# Fitting a nanobody to an ArsR family regulator

How can a binder cover nonpolar side chains that lie among charged ones? Burying hydrocarbon is favorable, but stripping water from a charge is costly unless a polar partner takes its place. A largely helical site on this ArsR family DNA-binding transcriptional regulator poses that problem.

Target sequence: MRDLAHPDVTEIRLEAVLHALADPQRLEIVRCLAVADREVPCSEVDLAVSKSTITHHYRVLREAGVIRQVYRGTAKMNSLRRDDLDALFPGLLDSVIRAACRRRDVGHPA

Starting nanobody: EVQLQASGGGLVQAGGSLRLSCAASGRINRFVVPAWFRQAPGKEREFVTAIIIWFGETSYTDSVKGRFTISRDNAKNTVYLEMNSLKPEDTAVYYCATLNYWVDDLEDLPPEDLYWGQGTQVTVSS

Modelled complex:
């Protein structure tokens, strides 16, 4: 059995979520998962960085409670923990997604 | 790049119905604001409807409100245009398009930033 460590809903901390989102590459991952609104393999997110860097970013998001990862065969499938984050921090994820998907350069402050 | 395949066009009598499909492939994370446009012969391409995938918010041009409905099936990376009570004036090539970001005004999507699919012909006979 291959389990990936995820915080329980009660263990998710606002500061950890904000830290996980405070990176251009991780914000791009979140934006891509929001658009798909389903489980997505890591290969569907186009990041111009090394594979080890990609793995690190996904781990940071997972361990903060922003995403859920599960294995489907050999592939890790990713999704946003939308219901959990909405329950804990109403409006936070939607505001981040709305900002990340604005017309201006995605993932950069105005 | 995201690739868009529009289908479902055809010939229908006035008052009839059609359902168009737009399936996204490739870089589907760019399928942020799917939209339908149409172009009648000798006219400019015009906005019909759009949807924001994450929020489900929609907008429609006035001439199709109450007759056309945009919907999504995120599991299939597909949006649909249900067209009811069709009129001869709806005759056009219908194009699926998308932005990889959203704008505040869904009815004013910048055409230079849209990713376009191939068109599908809808012909409404009187």
């Amino acid at each position: 059995m291959r389990d990936l460590a995820h915080p329980d809903v009660t263990e998710i901390r606002l500061e950890a979520v904000l830290h996980a989102l405070a990176d251009p590459q991780r914000l791009e991952i979140v934006r891509c998962l929001a658009v798909a609104d389903r489980e997505v393999p890591c290969s569907e997110v186009d990041l111009a960085v090394s594979k080890s860097t990609i793995t690190h970013h996904y781990r940071v998001l997972r361990e903060a409670g922003v995403i859920r990862q599960v294995y489907r065969g050999t592939a890790k499938m990713n999704s946003l923990r939308r219901d959990d984050l909405d329950a804990l921090f109403p409006g936070l994820l939607d505001s981040v997604i709305r900002a990340a998907c604005r017309r201006r350069d995605v993932g950069h402050p105005a | 790049e995201v690739q868009l395949q529009a289908s479902g066009g055809g010939l229908v009598q006035a008052g009839g119905s059609l359902r168009l499909s737009c399936a996204a492939s490739g870089r589907i994370n760019r399928f942020v604001v799917p939209a339908w446009f149409r172009q009648a012969p000798g006219k400019e391409r015009e906005f019909v409807t759009a949807i924001i995938i994450w929020f489900g918010e929609t907008s429609y041009t006035d001439s199709v409100k109450g007759r056309f409905t945009i919907s999504r099936d995120n599991a299939k990376n597909t949006v649909y245009l249900e067209m009811n009570s069709l009129k001869p004036e709806d005759t056009a090539v219908y194009y699926c398009a998308t932005l990889n970001y959203w704008v505040d005004d869904l009815e004013d999507l910048p055409p230079e930033d849209l990713y376009w699919g191939q068109g599908t012909q809808v012909t409404v006979s009187s």

All structures, gains, losses and neutral results here are computed estimates, not measurements. Numbering is sequential along each chain and follows no antibody scheme.

The nanobody initially uses all three binding loops. CDR1 meets target Cys32 and Val35, CDR2 sets two aromatic rings against the region around target Asp94, and CDR3 runs alongside target Cys101 to Arg103. Each design mutates the current lead, the best nanobody so far, and is compared with it.

## Asparagine 29 to leucine

This CDR1 mutation leaves predicted affinity about the same. Asn29 rests against target Cys32, while leucine also reaches target Ala36 and Val45. The wider nonpolar contact brings no clear benefit, so asparagine stays.

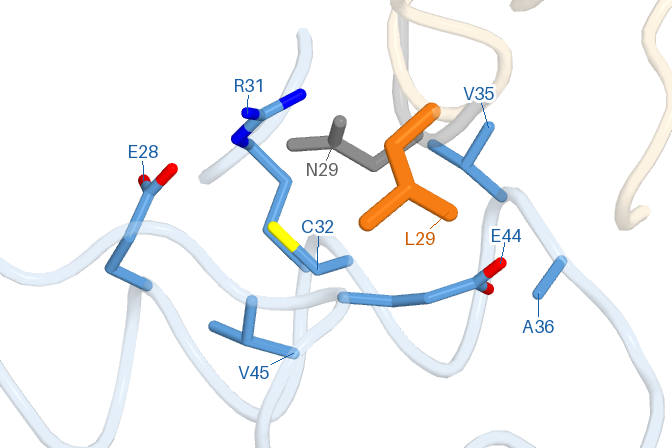
Asparagine 29 to leucine near target Cys32, Ala36 and Val45, with the old side chain gray, the new one orange and target residues blue. Here and below, any dashes link polar atoms that lie close in one sampled model; some don't hold up in repeat predictions, and the text doesn't count them.

## Tryptophan 54 to tyrosine

The predicted effect of this CDR2 mutation is neutral. Trp54 lies against target Ala34, Leu80, Arg82, Leu93 and Ile97 and hydrogen-bonds to target Asp94. Tyrosine loses both leucine contacts, but keeps a bond to Asp94 and adds hydrogen bonds to Arg82. Polar gains may offset lost packing. Trp54 remains.

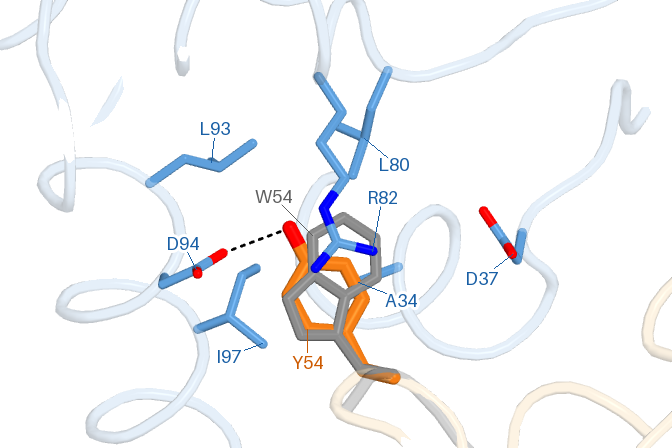
Tryptophan 54 to tyrosine among target Leu80, Arg82, Leu93 and Asp94.

## Arginine 27 to lysine

With this CDR1 exchange, the modelled interface is essentially unchanged. Arg27 has no steady partner here, whereas lysine forms a salt bridge with target Asp46. Competition from water may limit that pair's value, and the mutation is not kept.

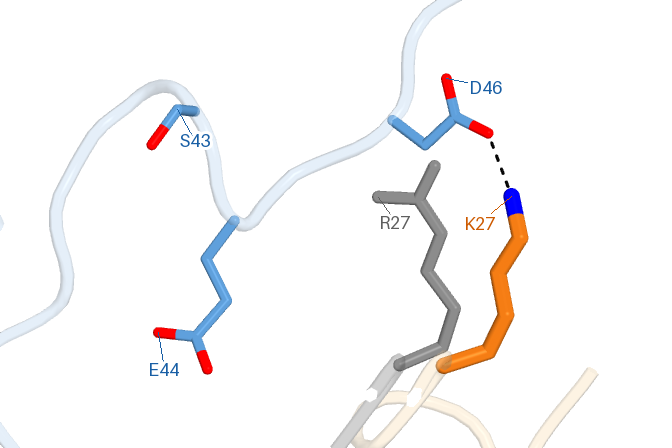
Arginine 27 to lysine beside target Ser43, Glu44 and Asp46.

## Isoleucine 28 to threonine and tryptophan 102 to tyrosine

Predicted affinity increases, and both mutations enter the current lead. In CDR1, position 28 only grazes the target before and after. In CDR3, Tyr102 preserves tryptophan's packing against target Ile97, Arg98 and Cys101 and its backbone hydrogen bond with Cys101, but loses the one with target Arg103. Framework Asn74 gains a backbone hydrogen bond to target Arg38. The smaller ring may let the nanobody settle differently, though neither mutation can be credited alone.

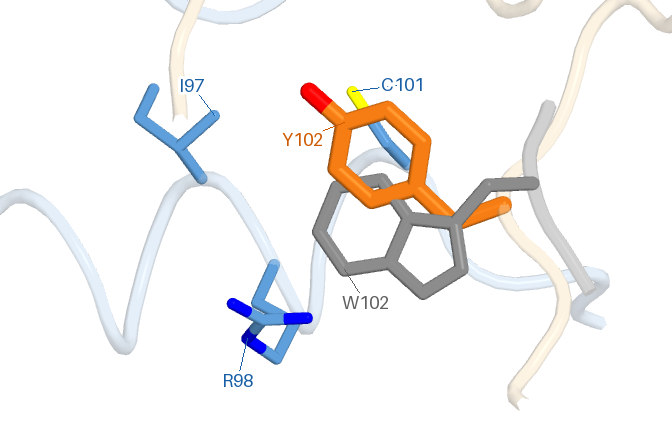
Tryptophan 102 to tyrosine beside target Ile97, Arg98 and Cys101.

## Arginine 27 to glycine, asparagine 29 to lysine, phenylalanine 55 to leucine and asparagine 100 to histidine

The modelled interface deteriorates sharply, and no reliable pose emerges. In the current lead, Arg27 now pairs with target Asp46, Asn29 contacts target Arg31 and Cys32, and Asn100 brushes that arginine. Phe55 in CDR2 covers target Asp94, Ile97 and Arg98. Losing a salt bridge, removing a ring and placing lysine near arginine could each contribute.

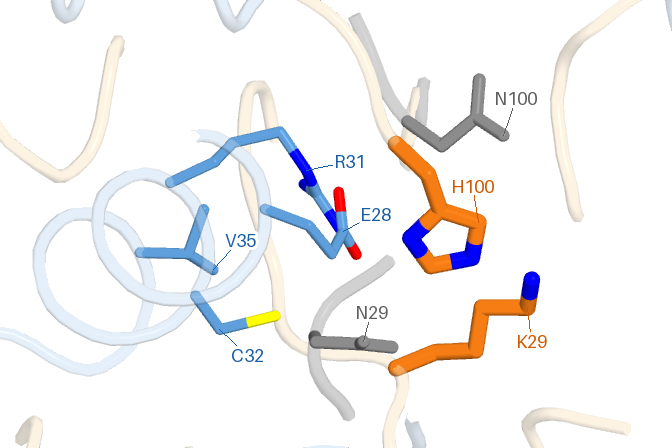
Asparagine 29 to lysine and asparagine 100 to histidine, overlaid on the earlier pose near target Glu28, Arg31 and Cys32.

## Aspartate 113 to leucine

This CDR3 mutation has a negative predicted effect. Asp113 forms a salt bridge with target Arg103, which leucine scarcely reaches. Since nothing else is mutated, the charge pairing probably matters, and aspartate stays.

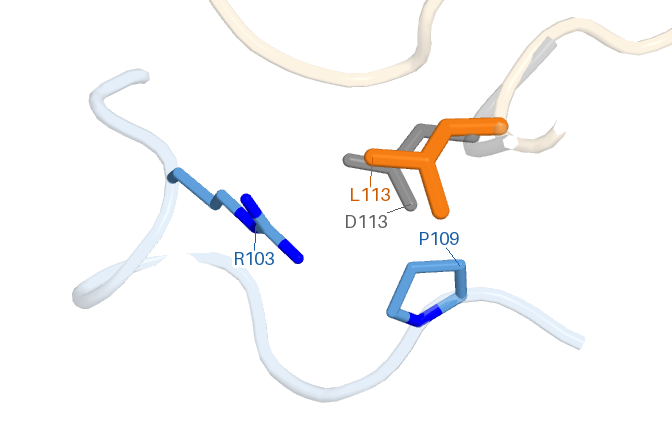
Aspartate 113 to leucine near target Arg103 and Pro109.

## Asparagine 29 to glycine, isoleucine 53 to methionine, phenylalanine 55 to leucine and tyrosine 102 to arginine

Predicted affinity decreases steeply, leaving the nanobody's placement uncertain. Ile53 in CDR2 only skims target Asp37 in the current lead, but Asn29 lies on target Cys32, and both rings contact target Ile97 and Arg98. An arginine introduced beside target Arg98 may be repelled, although its effect cannot be separated from the others.

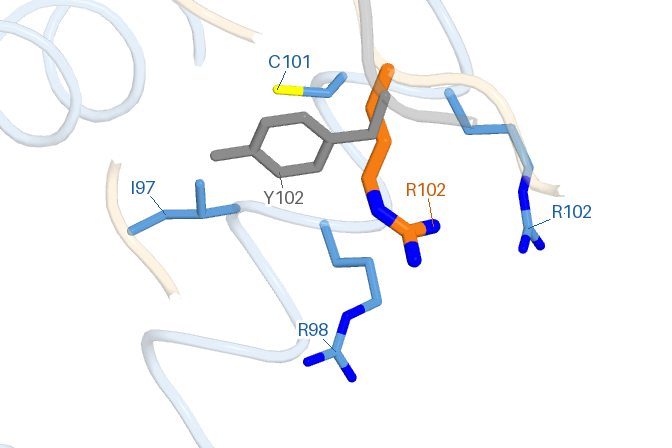
Tyrosine 102 to arginine near target Ile97, Arg98, Cys101 and Arg102.

## Arginine 27 to tyrosine, phenylalanine 55 to asparagine, tyrosine 101 to leucine and tyrosine 102 to histidine

The predicted effect is strongly negative, with no dependable model of the complex. The design removes the charge that pairs with target Asp46 and replaces the rings lying on target Arg98 and Arg103. Broad aromatic faces suit arginine's flat guanidinium group and hydrocarbon stem, so smaller side chains may cover them poorly.

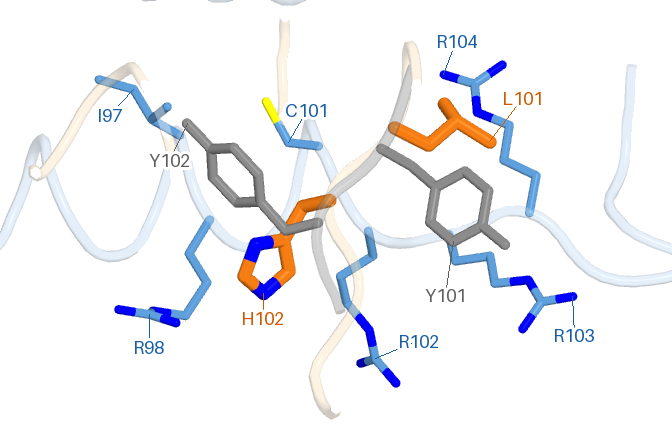
Tyrosine 101 to leucine and tyrosine 102 to histidine near target Arg98, Cys101 and Arg103.

## Phenylalanine 55 to tyrosine and tyrosine 101 to phenylalanine

Together, these mutations decrease predicted affinity. Tyr55 gains a hydrogen bond to the backbone of target Asp94 but loses contact with target Ile97. Phe101 keeps target Arg103 and adds target Arg102, while contacts around target Val35 and Asp37 rearrange. Either the added hydroxyl or the deleted one could be responsible, and neither mutation is kept.

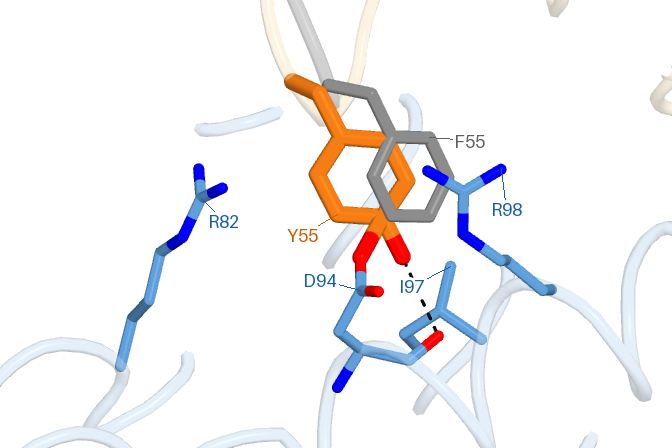
Phenylalanine 55 to tyrosine beside target Asp94, Ile97 and Arg98.

## Phenylalanine 31 to methionine

The modelled interface improves, making this CDR1 variant the current lead. Both side chains only graze target Val35, so the benefit is probably indirect. Nanobody Val32 shifts its contact from target Val35 to target Cys101, nanobody Ile53 takes up Val35, and Tyr102 hydrogen-bonds to target Arg98. Flexible methionine may give the loops room to adjust.

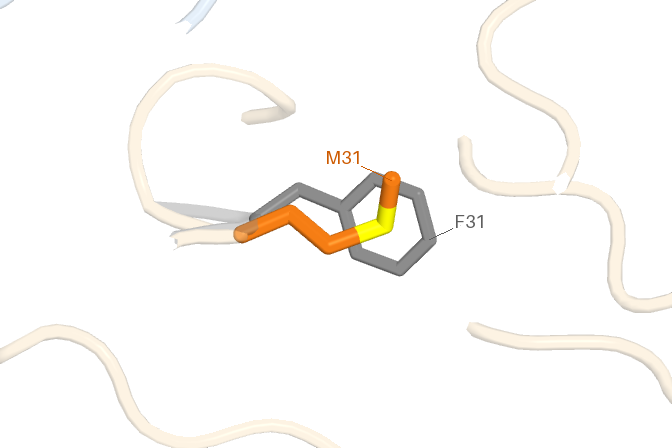
Phenylalanine 31 to methionine, with no target residue close enough to draw.

## Asparagine 29 to leucine, alongside Met31

In this new setting, predicted affinity holds steady. Leucine preserves the backbone hydrogen bond to target Arg31 and extends packing from target Cys32 to Ala36 and Glu44. More contact again proves insufficient, and the current lead stands.

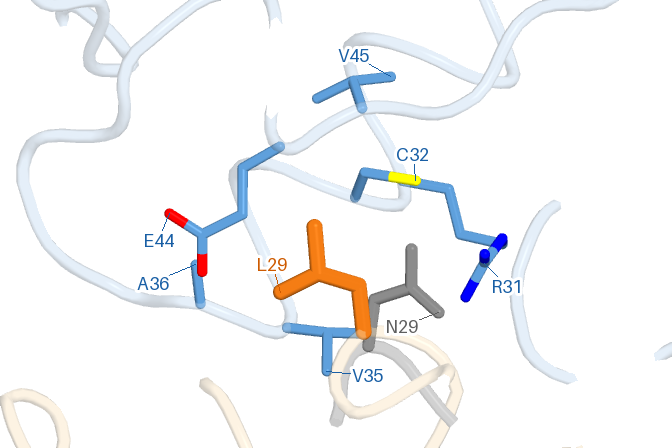
Asparagine 29 to leucine near target Arg31, Cys32, Ala36 and Glu44.

## Asparagine 29 to leucine, valine 33 to isoleucine, asparagine 100 to glutamine and glutamate 107 to arginine

The predicted effect is positive, and all four mutations join the current lead. Leu29 again adds target Ala36 and Glu44. Position 33 in CDR1 and positions 100 and 107 in CDR3 have no steady target contact before or after. Phe55 loses target Ile97, while Glu57 and Tyr102 lose their polar links to target Arg98.

These contacts do not explain the gain. Because leucine alone is neutral, at least one companion mutation probably contributes, perhaps through loop shape.

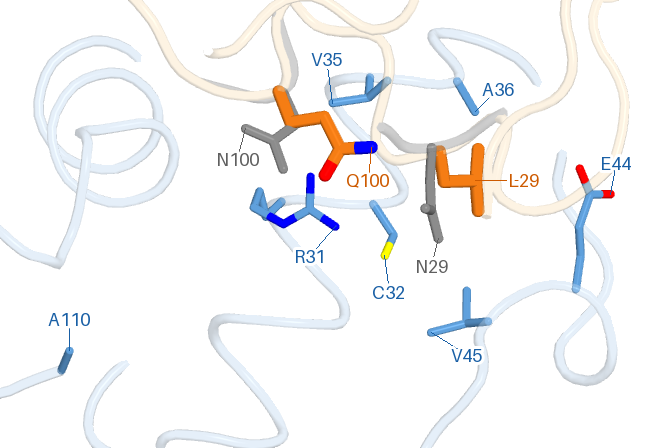
Asparagine 29 to leucine and asparagine 100 to glutamine, with target Arg31, Cys32, Ala36 and Glu44.

## Proline 34 to methionine and aspartate 108 to glutamate

With this pair, the modelled interface deteriorates. Neither the CDR1 position nor the CDR3 position steadily touches the target in either form. Tyr102 regains its hydrogen bond to target Arg98, but Asn74 trades its bonds to target Asp37 and Arg38 for simple packing on Asp37. Losing proline's rigidity is one possible cause.

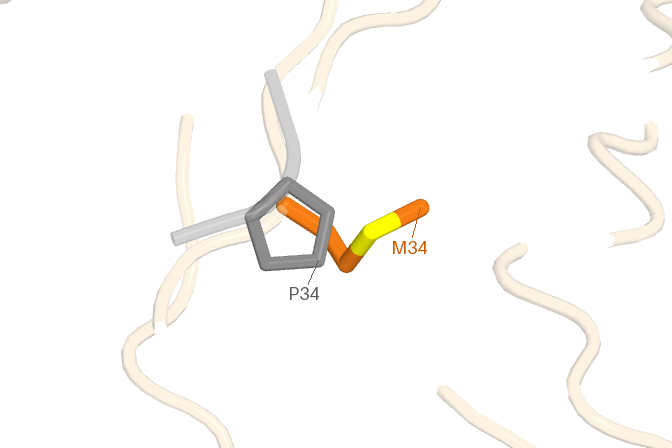
Proline 34 to methionine, with no target residue within drawing range.

## Isoleucine 53 to serine and leucine 99 to glutamine

A large decrease in predicted affinity follows, and the complex cannot be modelled with confidence. Small, polar serine is a poor substitute for Ile53 against target Val35. Leu99 in CDR3 has no steady target contact, but may support the loop internally.

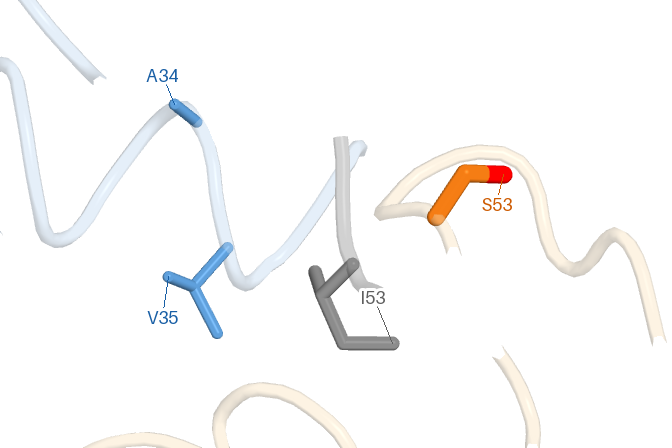
Isoleucine 53 to serine beside target Ala34 and Val35.

## Isoleucine 53 to serine and valine 103 to isoleucine

Here too the predicted effect is strongly negative and the pose unreliable. Val103 in CDR3 has no steady target partner, and its replacement is conservative. Suspicion therefore falls on losing Ile53's contact with target Val35, although serine is never tested alone.

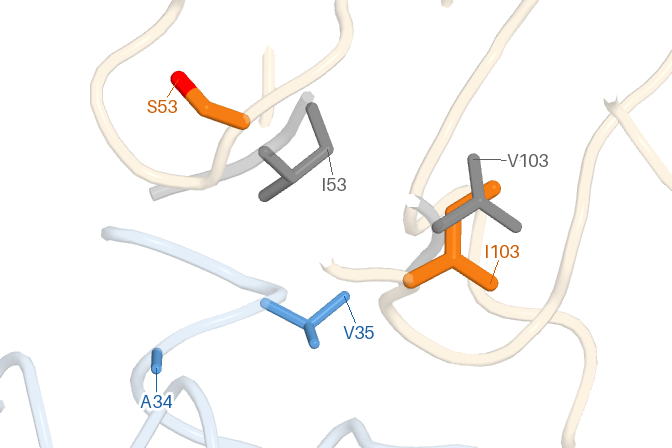
Isoleucine 53 to serine and valine 103 to isoleucine, overlaid on the earlier pose with target Ala34 and Val35.

## Arginine 30 to serine

Predicted affinity decreases greatly with this CDR1 mutation. Arg30 sits close to the like charge of target Arg31, and serine removes that apparent conflict while touching target Val35. However, Asn74 loses its hydrogen bonds to target Asp37 and Arg38. Arginine may help maintain an arrangement worth more than the local repulsion costs.

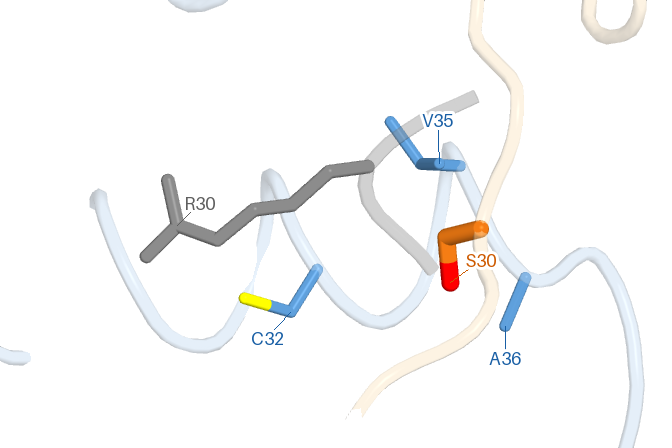
Arginine 30 to serine near target Cys32, Val35 and Ala36, with the old nanobody overlaid on the new pose.

## The resulting nanobody

The best design carries Thr28, Leu29, Met31, Ile33, Gln100, Tyr102 and Arg107. Its predicted affinity is far higher than that of the starting nanobody, and its interface is modelled with confidence.

Final sequence: EVQLQASGGGLVQAGGSLRLSCAASGRTLRMVIPAWFRQAPGKEREFVTAIIIWFGETSYTDSVKGRFTISRDNAKNTVYLEMNSLKPEDTAVYYCATLQYYVDDLRDLPPEDLYWGQGTQVTVSS

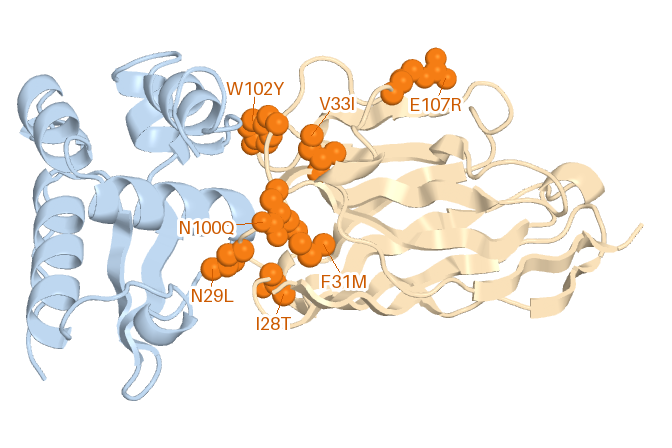
The final complex, with the target pale blue, the nanobody pale orange and side chains that differ from the start as orange spheres.

## What this target wants from a binder

The predictions favor aromatic side chains over the target's mixed surface: Trp54 against its leucine-rich patch, Phe55 and Tyr102 against its Arg98, and Tyr101 against its Arg103. Tyrosine serves about equally at position 54. Nearby, they favor nonpolar Ile53 against target Val35 and methionine over phenylalanine at nanobody position 31, while position 29 accepts asparagine or leucine.

Polar partners complete the modelled interface: a positive residue at 27 for target Asp46, aspartate at 113 for target Arg103, and framework Asn74 for target Asp37 and Arg38.

The predictions disfavor leucine at nanobody position 113 and serine at 30. Combined mutations also caution against serine at 53, replacing Pro34, and smaller or positively charged substitutes for the rings at 55, 101 and 102. Added contact alone does not promise higher predicted affinity, and residues that hardly meet the target can still shape the fit.